The target is a DUF6482 family protein from Marinobacter.

Target sequence: MRITLEELRQAANVTIERVDILSLEGQRYMATLYMGGRGQVLSDDHGQTLLFRSSWEIKDTLAVFEPQRLVIIHPSAYNEMIGMDPAPVPPLSIDLQRRKS

Starting binder sequence: GKRFAKEVNGMSFVLRLIEEGGIPYIVIRVASAEFVLTIRQPVPRRRAELLYRRLLRLMKRFIRRVAEEGITEEFLKQRVIKDFADGIVPVFSQ

Predicted complex (target, then binder):
Amino acid sequence: MRITLEELRQAANVTIERVDILSLEGQRYMATLYMGGRGQVLSDDHGQTLLFRSSWEIKDTLAVFEPQRLVIIHPSAYNEMIGMDPAPVPPLSIDLQRRKS
Amino acid sequence: GKRFAKEVNGMSFVLRLIEEGGIPYIVIRVASAEFVLTIRQPVPRRRAELLYRRLLRLMKRFIRRVAEEGITEEFLKQRVIKDFADGIVPVFSQ
């Protein structure tokens, strides 16, 4: 399942519950948007995954939609730790959540 | 367990080393008015103390930045949160 920025802008009453930001090799980042419990990969008009140079570029790009929660996942940090420790360690997960009072 | 907490200019910084079910965890919370960054990461026991000390050193550096630069605006606090999150990643890689 994929979605473009234009499709997102044209959607009525969009609530982005969570954005999973995955750190990829080569300082590339991709986003999966969760809306109504469905995950959709943020993509270009040709069906290819949009790649960003930082997790914060994704946050800034999606700021207008006011996502409630962002989770930044670093599998490469996990892989490096495994190489130094025989016990498996899950990916480093950094949770950024919007506060509501 | 080990615990550090500090509040500066409306930002909250918490670092803990805890054990649950015999597994050490690093727990981090950094908050501004609009956002909370949290981490709850299981870590190898042999590295737990070293990771805690390195993360504490990093956290204190950012606390000083907030205080010394007079950071009081929310967008600047969010930039601190961003930079702190970026600084955490290599600590876990070492």

All structures and binding effects described here are computed, and none has been measured.

## Design 1: Phe92

What does F92Y, in the binder's second helix, do to the starting design?

Result: It is predicted to impair binding severely. Phe92 rests against the target's Leu92, but with tyrosine no reliable complex emerges. The added hydroxyl may be hard to accommodate at this nonpolar contact. The starting design remains the incumbent.

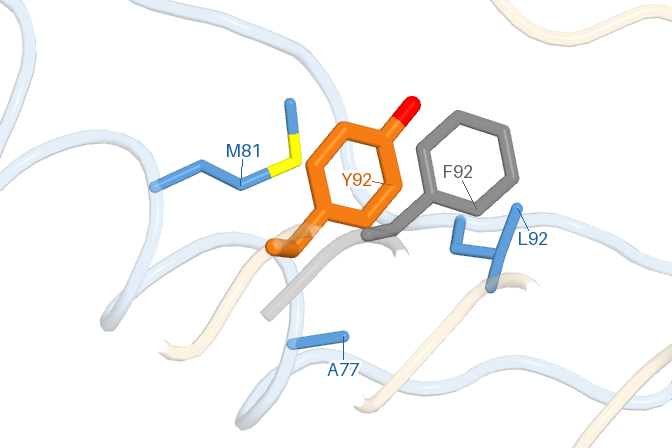
F92Y, overlaid on the earlier pose near the target's Ala77, Met81 and Leu92, with the old side chain gray, the new one orange and target residues blue. These views use one predicted model apiece and draw its polar contacts as dashes; some don't hold up in repeat predictions, and the text doesn't count them.

## Design 2: Val36, Ile39 and Gln78

How do V36L and I39E, in the binder's fourth strand, fare with Q78E in its second helix?

Result: Computed binding goes down sharply, and the pose becomes uncertain. In the incumbent, Val36 pairs its backbone with the target's Gln97, Ile39 lies against the target's Ile94, and Gln78 grazes the target's Lys59. A charge beside Ile94 could be costly, but no edit is tested alone.

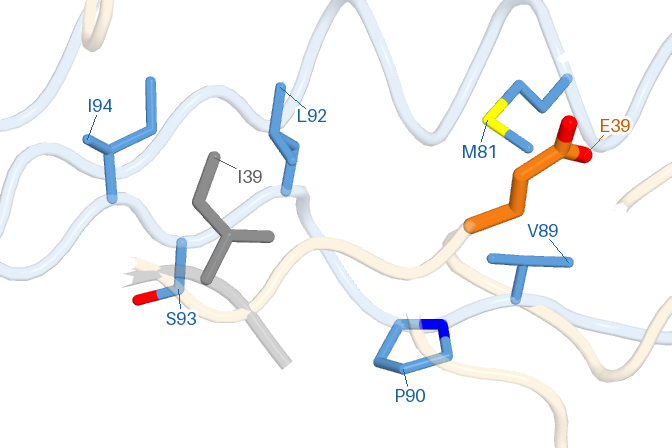
I39E, overlaid on the earlier pose near the target's Leu92, Ser93 and Ile94.

## Design 3: Glu34, Arg46 and Ala85

What happens with E34W in a binder loop, R46N in the first helix and A85L in the second?

Result: The set is strongly disfavored by the calculation, which cannot place the binder with confidence. Beforehand, Glu34 bonds backbone to backbone with the target's Arg99, Arg46 has no stable contact, and Ala85 sits against the target's Trp56 and Ile94. Either larger side chain might crowd the interface.

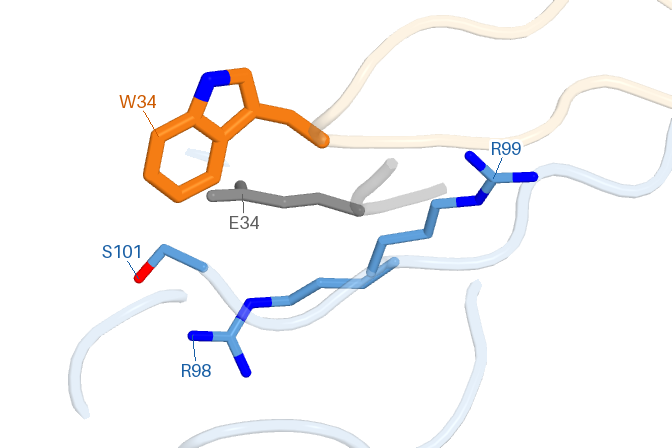
E34W beside the target's Arg98, Arg99 and Ser101.

## Design 4: Val36

What is the effect of V36Y in the binder's fourth strand?

Result: The predicted effect is negative. Like valine, tyrosine pairs its backbone with the target's Gln97 and touches Arg99. It adds packing and another hydrogen bond to Gln97, while the binder's Leu37 reaches the target's Leu96. These gains leave the decline unexplained.

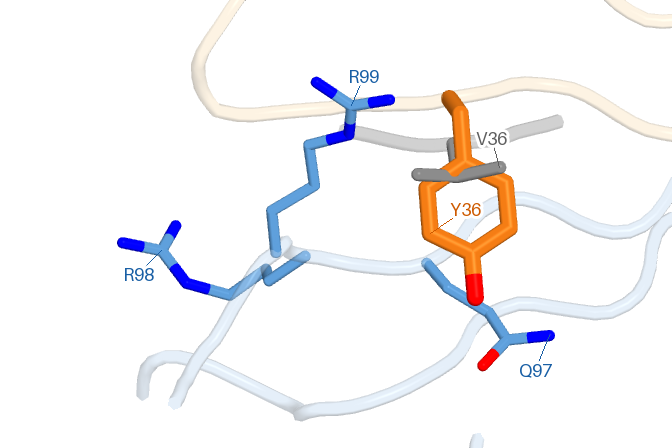
V36Y beside the target's Gln97, Arg98 and Arg99.

## Design 5: Leu37, Lys82 and Ser93

How does L37M, in the fourth strand, combine with K82Y and S93A in the second helix?

Result: The combination is predicted to improve binding and becomes the incumbent. Met37 keeps leucine's contact with the target's Ile94 and adds Leu96. Where Lys82 meets only the target's Trp56, Tyr82 also covers Ser55, Lys59 and Leu96. Binder position 93 still just brushes the target's Ala77.

A flexible methionine and a broad ring plausibly fill this largely nonpolar patch better, outweighing a lost hydrogen bond from the binder's Asp86 to the target's Trp56. The credit belongs to the edits as a group.

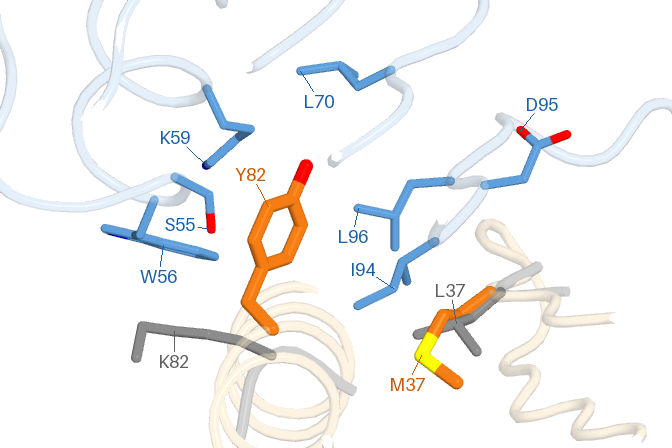
K82Y and L37M among the target's Ser55, Trp56, Lys59, Ile94 and Leu96.

## Design 6: Gln41

What follows from Q41I in the binder's fourth strand?

Result: This design scores far below the incumbent. Isoleucine keeps glutamine's packing against the target's Tyr78 and Leu92 but cannot hydrogen-bond to the backbone of Pro90. The pose shifts, and the binder's Pro42 slides from the target's Pro90 to Pro91 and Leu92. The amide may be what holds this end of the strand in place.

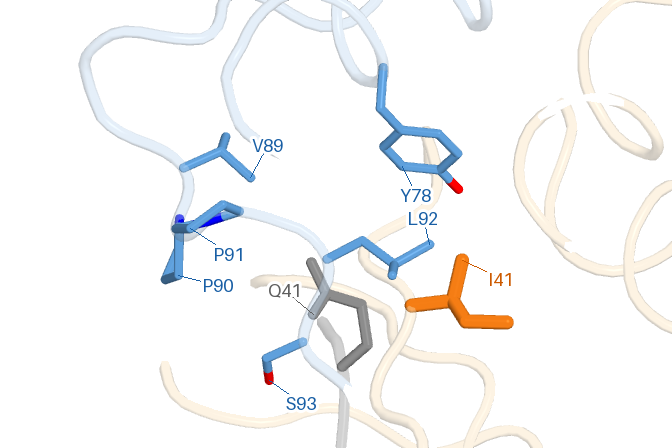
Q41I beside the target's Tyr78, Pro90 and Leu92.

## Design 7: Arg79, Val89 and Phe92

How do R79M, V89I and F92Y, all in the second helix, fare together?

Result: Computed binding falls steeply, with no dependable pose. In the incumbent, Arg79 contacts the target's Trp56, Val89 its His74, and Phe92 its Tyr78 and Leu92. F92Y does similar harm alone in design 1, so this outcome says little about the other edits.

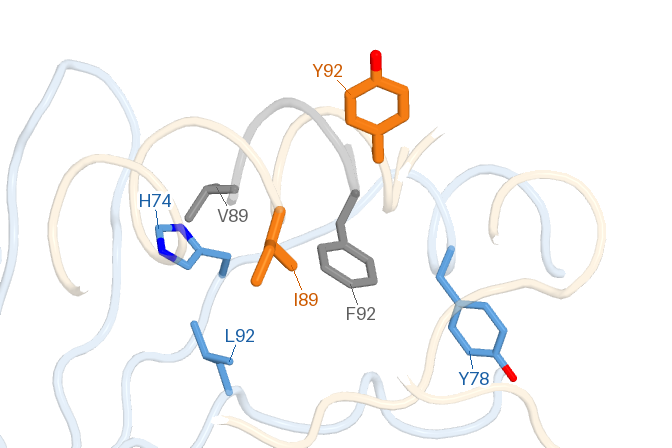
V89I and F92Y near the target's His74, Tyr78 and Leu92.

## Design 8: Glu34, Tyr82 and Ile88

What comes of E34V in a binder loop, with Y82F and I88L in the second helix?

Result: The predicted effect is strongly negative, and the binder's placement is unclear. The edits remove a negative charge near the target's Arg99, strip the hydroxyl from the ring against its Trp56 and Lys59, and reshape a side chain that skims its Leu92. Their effects cannot be separated.

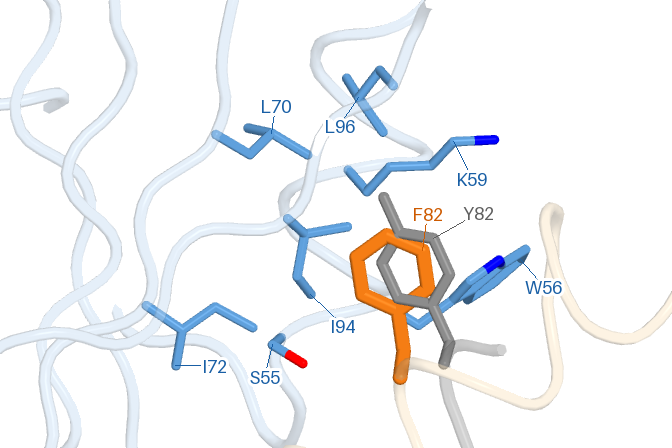
Y82F among the target's Ser55, Trp56, Lys59 and Leu96.

## Design 9: Gln41

What does Q41L do in the fourth strand?

Result: It is heavily disfavored by the calculation. Leucine still touches the target's Leu92 but loses Tyr78 and the hydrogen bond to Pro90, and the binder's Pro42 leaves that proline too. With isoleucine faring similarly, the position appears to need a hydrogen-bond donor.

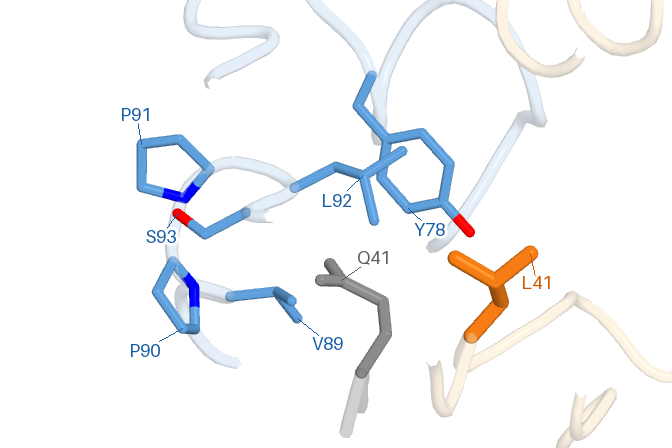
Q41L beside the target's Tyr78, Pro90 and Leu92.

## Design 10: Val36

How does V36E, in the fourth strand, compare with the incumbent?

Result: Computed binding goes up, and V36E is carried forward. Glutamate keeps valine's backbone pairing with the target's Gln97 and its packing on Arg99. A negative charge probably suits that arginine, although no salt bridge is modelled. Elsewhere, the binder's Asp86 gains hydrogen bonds to the target's Tyr29 and the backbone of Ser55, while the binder's Gln41 loses contact with the target's Tyr78.

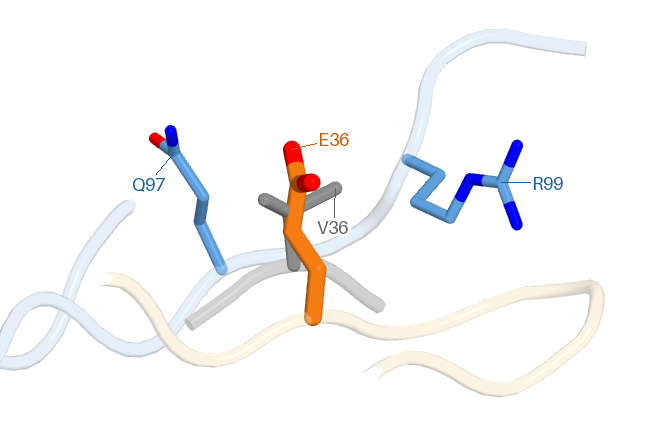
V36E beside the target's Gln97 and Arg99.

## Design 11: Glu36

What happens when E36D shortens this strand side chain?

Result: Computed binding stays about level. Aspartate makes the same contacts with the target's Gln97 and Arg99, suggesting that charge matters more than exact reach. The incumbent keeps Glu36.

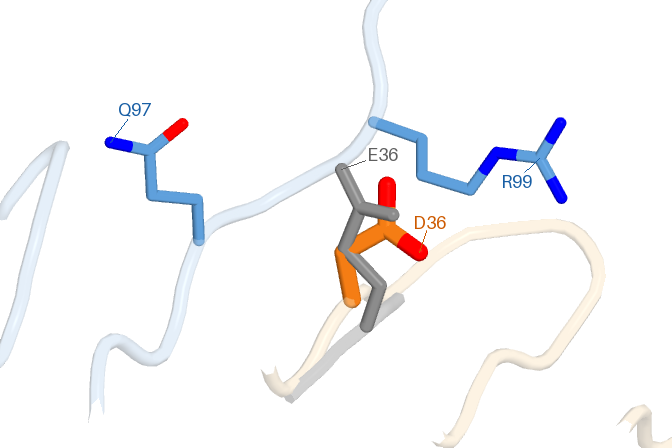
E36D beside the target's Gln97 and Arg99.

## Design 12: Ser32, Phe35 and Phe92

What is the joint effect of S32R in a loop, F35L in the fourth strand and F92I in the second helix?

Result: These edits are predicted to impair binding. Arg32 loses serine's backbone hydrogen bond to the target's Arg99. Phe35 spreads across the target's Leu96, Gln97 and Arg98, whereas Leu35 only grazes the first two. Ile92 still meets the target's Leu92. The thinner contact along the strand is a plausible cause, though it is not isolated.

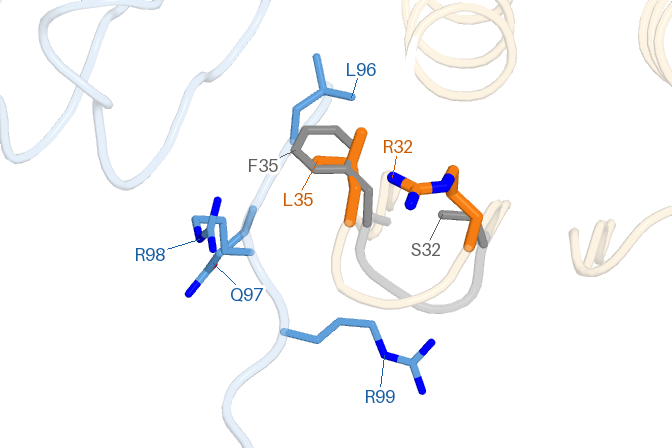
F35L and S32R along the target's Leu96, Gln97, Arg98 and Arg99.

## Design 13: Pro44

What does P44Y do in the loop after the binder's fourth strand?

Result: It scores above the incumbent and takes its place. Proline touches only the target's Tyr78. Tyrosine also lies against the target's Asn79, Asp85, Pro88 and Val89, and hydrogen-bonds to Asn79 and the backbone of Val89. A large ring with a polar tip seems well matched to this mix of nonpolar surface and polar groups.

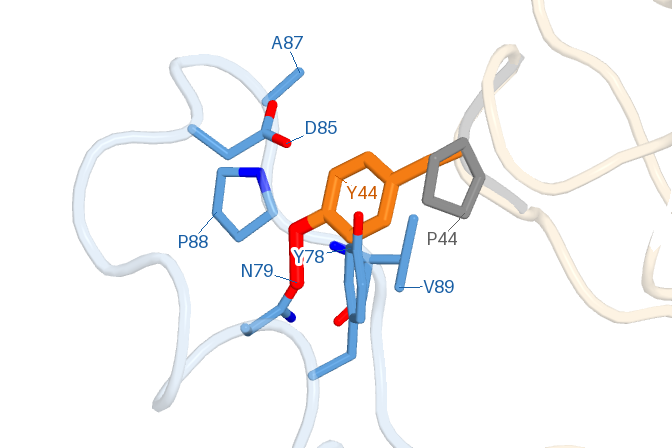
P44Y among the target's Tyr78, Asn79, Asp85, Pro88 and Val89.

## Design 14: Ala33, Arg79 and Ala85

How does A33D, in a binder loop, fare with R79L and A85L in the second helix?

Result: The predicted effect is negative and large. Binder position 33 still skims the target's Arg99, and position 79 stays on its Trp56. Leu85, however, meets the target's Ile94 instead of Leu96. The binder also loses Phe35's contact with Leu96, and the hydrogen bonds from Tyr82 and Asp86 to the target's Ser55 and Tyr29, respectively. Leucine may push the helix out of place, but A85L is never tested alone.

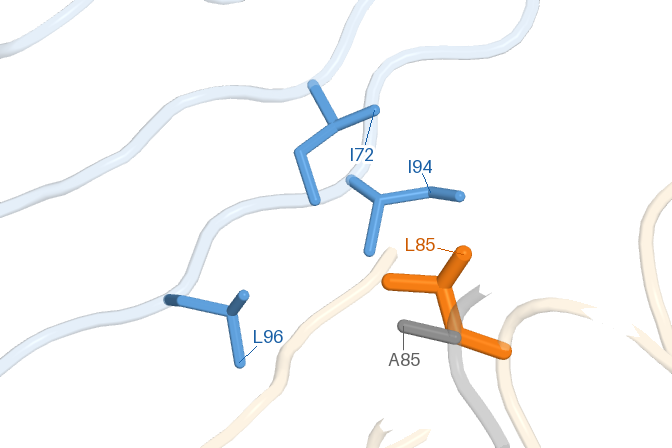
A85L near the target's Ile72, Ile94 and Leu96.

## Design 15: Ile81, Tyr82 and Gln94

What follows from I81R and Y82F in the second helix, plus Q94N at the binder's end?

Result: Computed binding drops a long way, and no convincing complex forms. In the incumbent, Ile81 and Gln94 lightly touch the target's Leu96 and Tyr78, respectively, while Tyr82 covers its Trp56 patch. The shared Y82F in designs 8 and 15 hints that the hydroxyl matters, though an arginine beside Leu96 could also be responsible here.

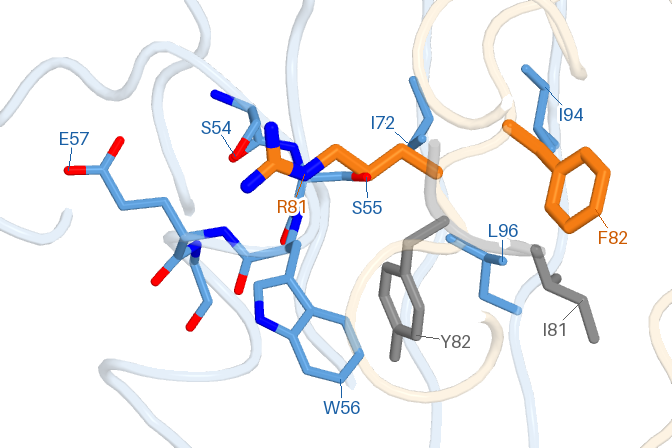
Y82F and I81R, overlaid on the earlier pose near the target's Ser55, Trp56 and Leu96.

## Design 16: Phe75

What is the effect of F75Y in the second helix?

Result: The calculation shows no clear preference. Either ring leans on the target's Trp56, and the hydroxyl gains no bond. Phe75 stays.

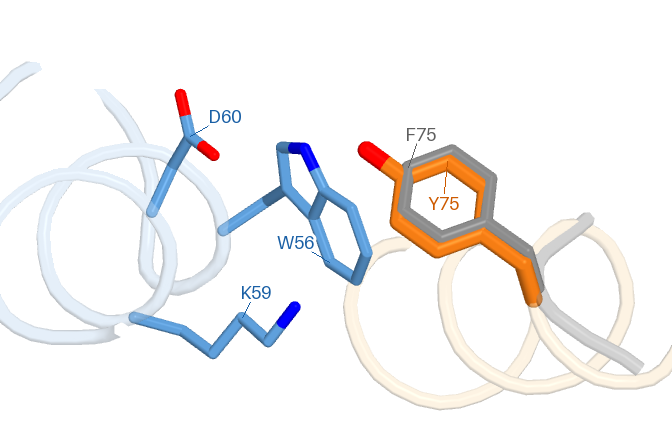
F75Y near the target's Trp56, Lys59 and Asp60.

## Design 17: Pro42

What comes of P42A in the fourth strand?

Result: A large loss of binding is predicted. Proline sits against the target's Pro90, whereas alanine only brushes it, along with Tyr78 and Val89. The binder's Tyr44 also loses its hydrogen bonds to the target's Asn79 and Val89. Proline's rigid ring may therefore both supply packing and orient the following loop.

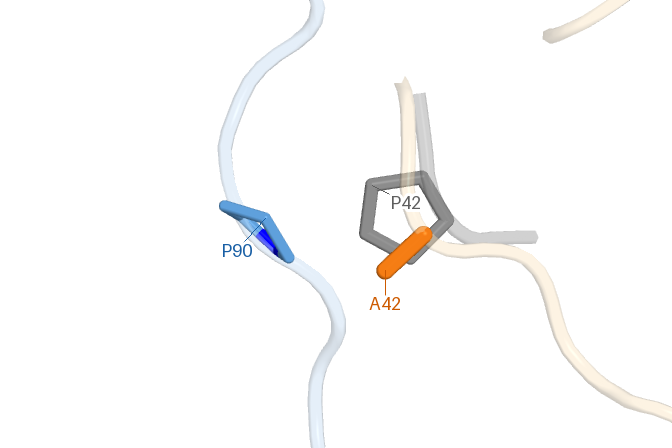
P42A beside the target's Pro90.

## Design 18: Glu36

How does E36A, in the same strand, compare with the incumbent?

Result: It scores far below. Alanine retains the contacts with the target's Gln97 and Arg99, but the binder's Phe35 comes away from Gln97 and Arg98, and its Tyr44 loses the bond to the target's Val89. New hydrogen bonds from the binder's Gln78 to the target's Trp56 and Lys59 do not compensate. Since valine, tyrosine and alanine all fare worse than the acids, negative charge is the likely advantage.

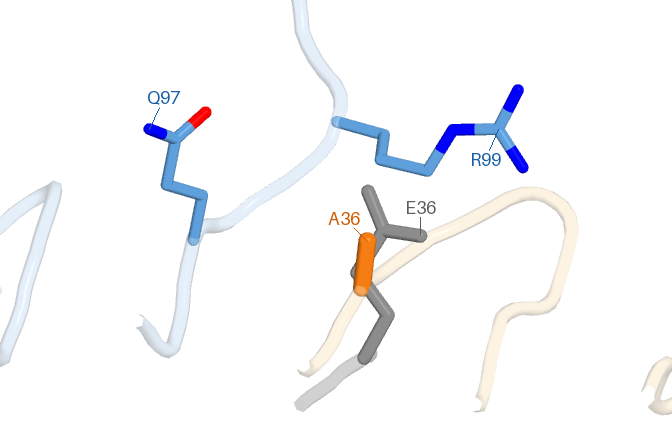
E36A beside the target's Gln97 and Arg99.

## Design 19: Ser32

What does S32K do in the loop before the fourth strand?

Result: The predicted effect is roughly neutral. Lysine preserves serine's hydrogen bond to the target's Arg99, which uses the binder's backbone and so need not depend on the side chain. Ser32 stays.

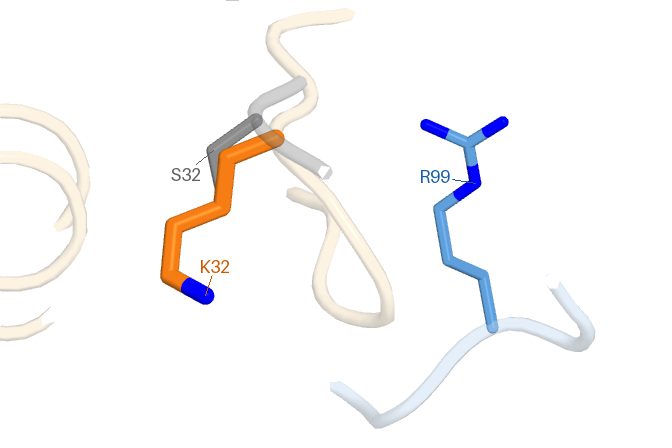
S32K beside the target's Arg99.

## What the target wants

The best binder is design 13, carrying L37M, K82Y, S93A, V36E and P44Y. It scores far above the start, with a confidently predicted interface.

Final sequence: GKRFAKEVNGMSFVLRLIEEGGIPYIVIRVASAEFEMTIRQPVYRRRAELLYRRLLRLMKRFIRRVAEEGITEEFLKQRVIYDFADGIVPVFAQ

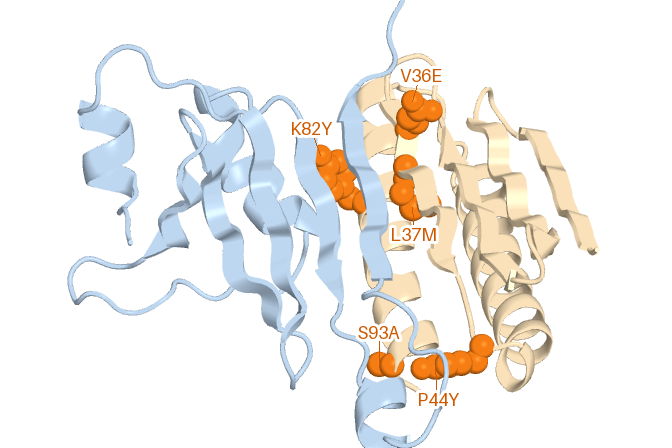
The final complex, with the target pale blue, the binder pale orange and side chains that differ from the start as orange spheres.

The predictions favor a binder strand that pairs its backbone with the target's Asp95, Gln97 and Arg99. Along it, they prefer an acid at binder position 36, near Arg99, and the best design has nonpolar Phe35, Met37 and Ile39 over the target's Ile94 and Leu96. Beyond these, they favor Gln41 donating a hydrogen bond to the target's Pro90, Pro42 resting against that proline, and Tyr44 combining packing with hydrogen bonds around the target's Asn79 and Val89.

On the binder's second helix, the favored arrangement puts Tyr82 against the target's Trp56, small Ala85 against its Leu96, Asp86 within bonding reach of its Tyr29 and Ser55, and Phe92 against its Leu92. The support for Met37, Tyr82 and Ala85 comes only from grouped edits.

The predictions argue against tyrosine or alanine at binder position 36, isoleucine or leucine at 41, alanine at 42 and tyrosine at 92. With less certainty, they also discourage charge at 39, phenylalanine at 82 and leucine at 85.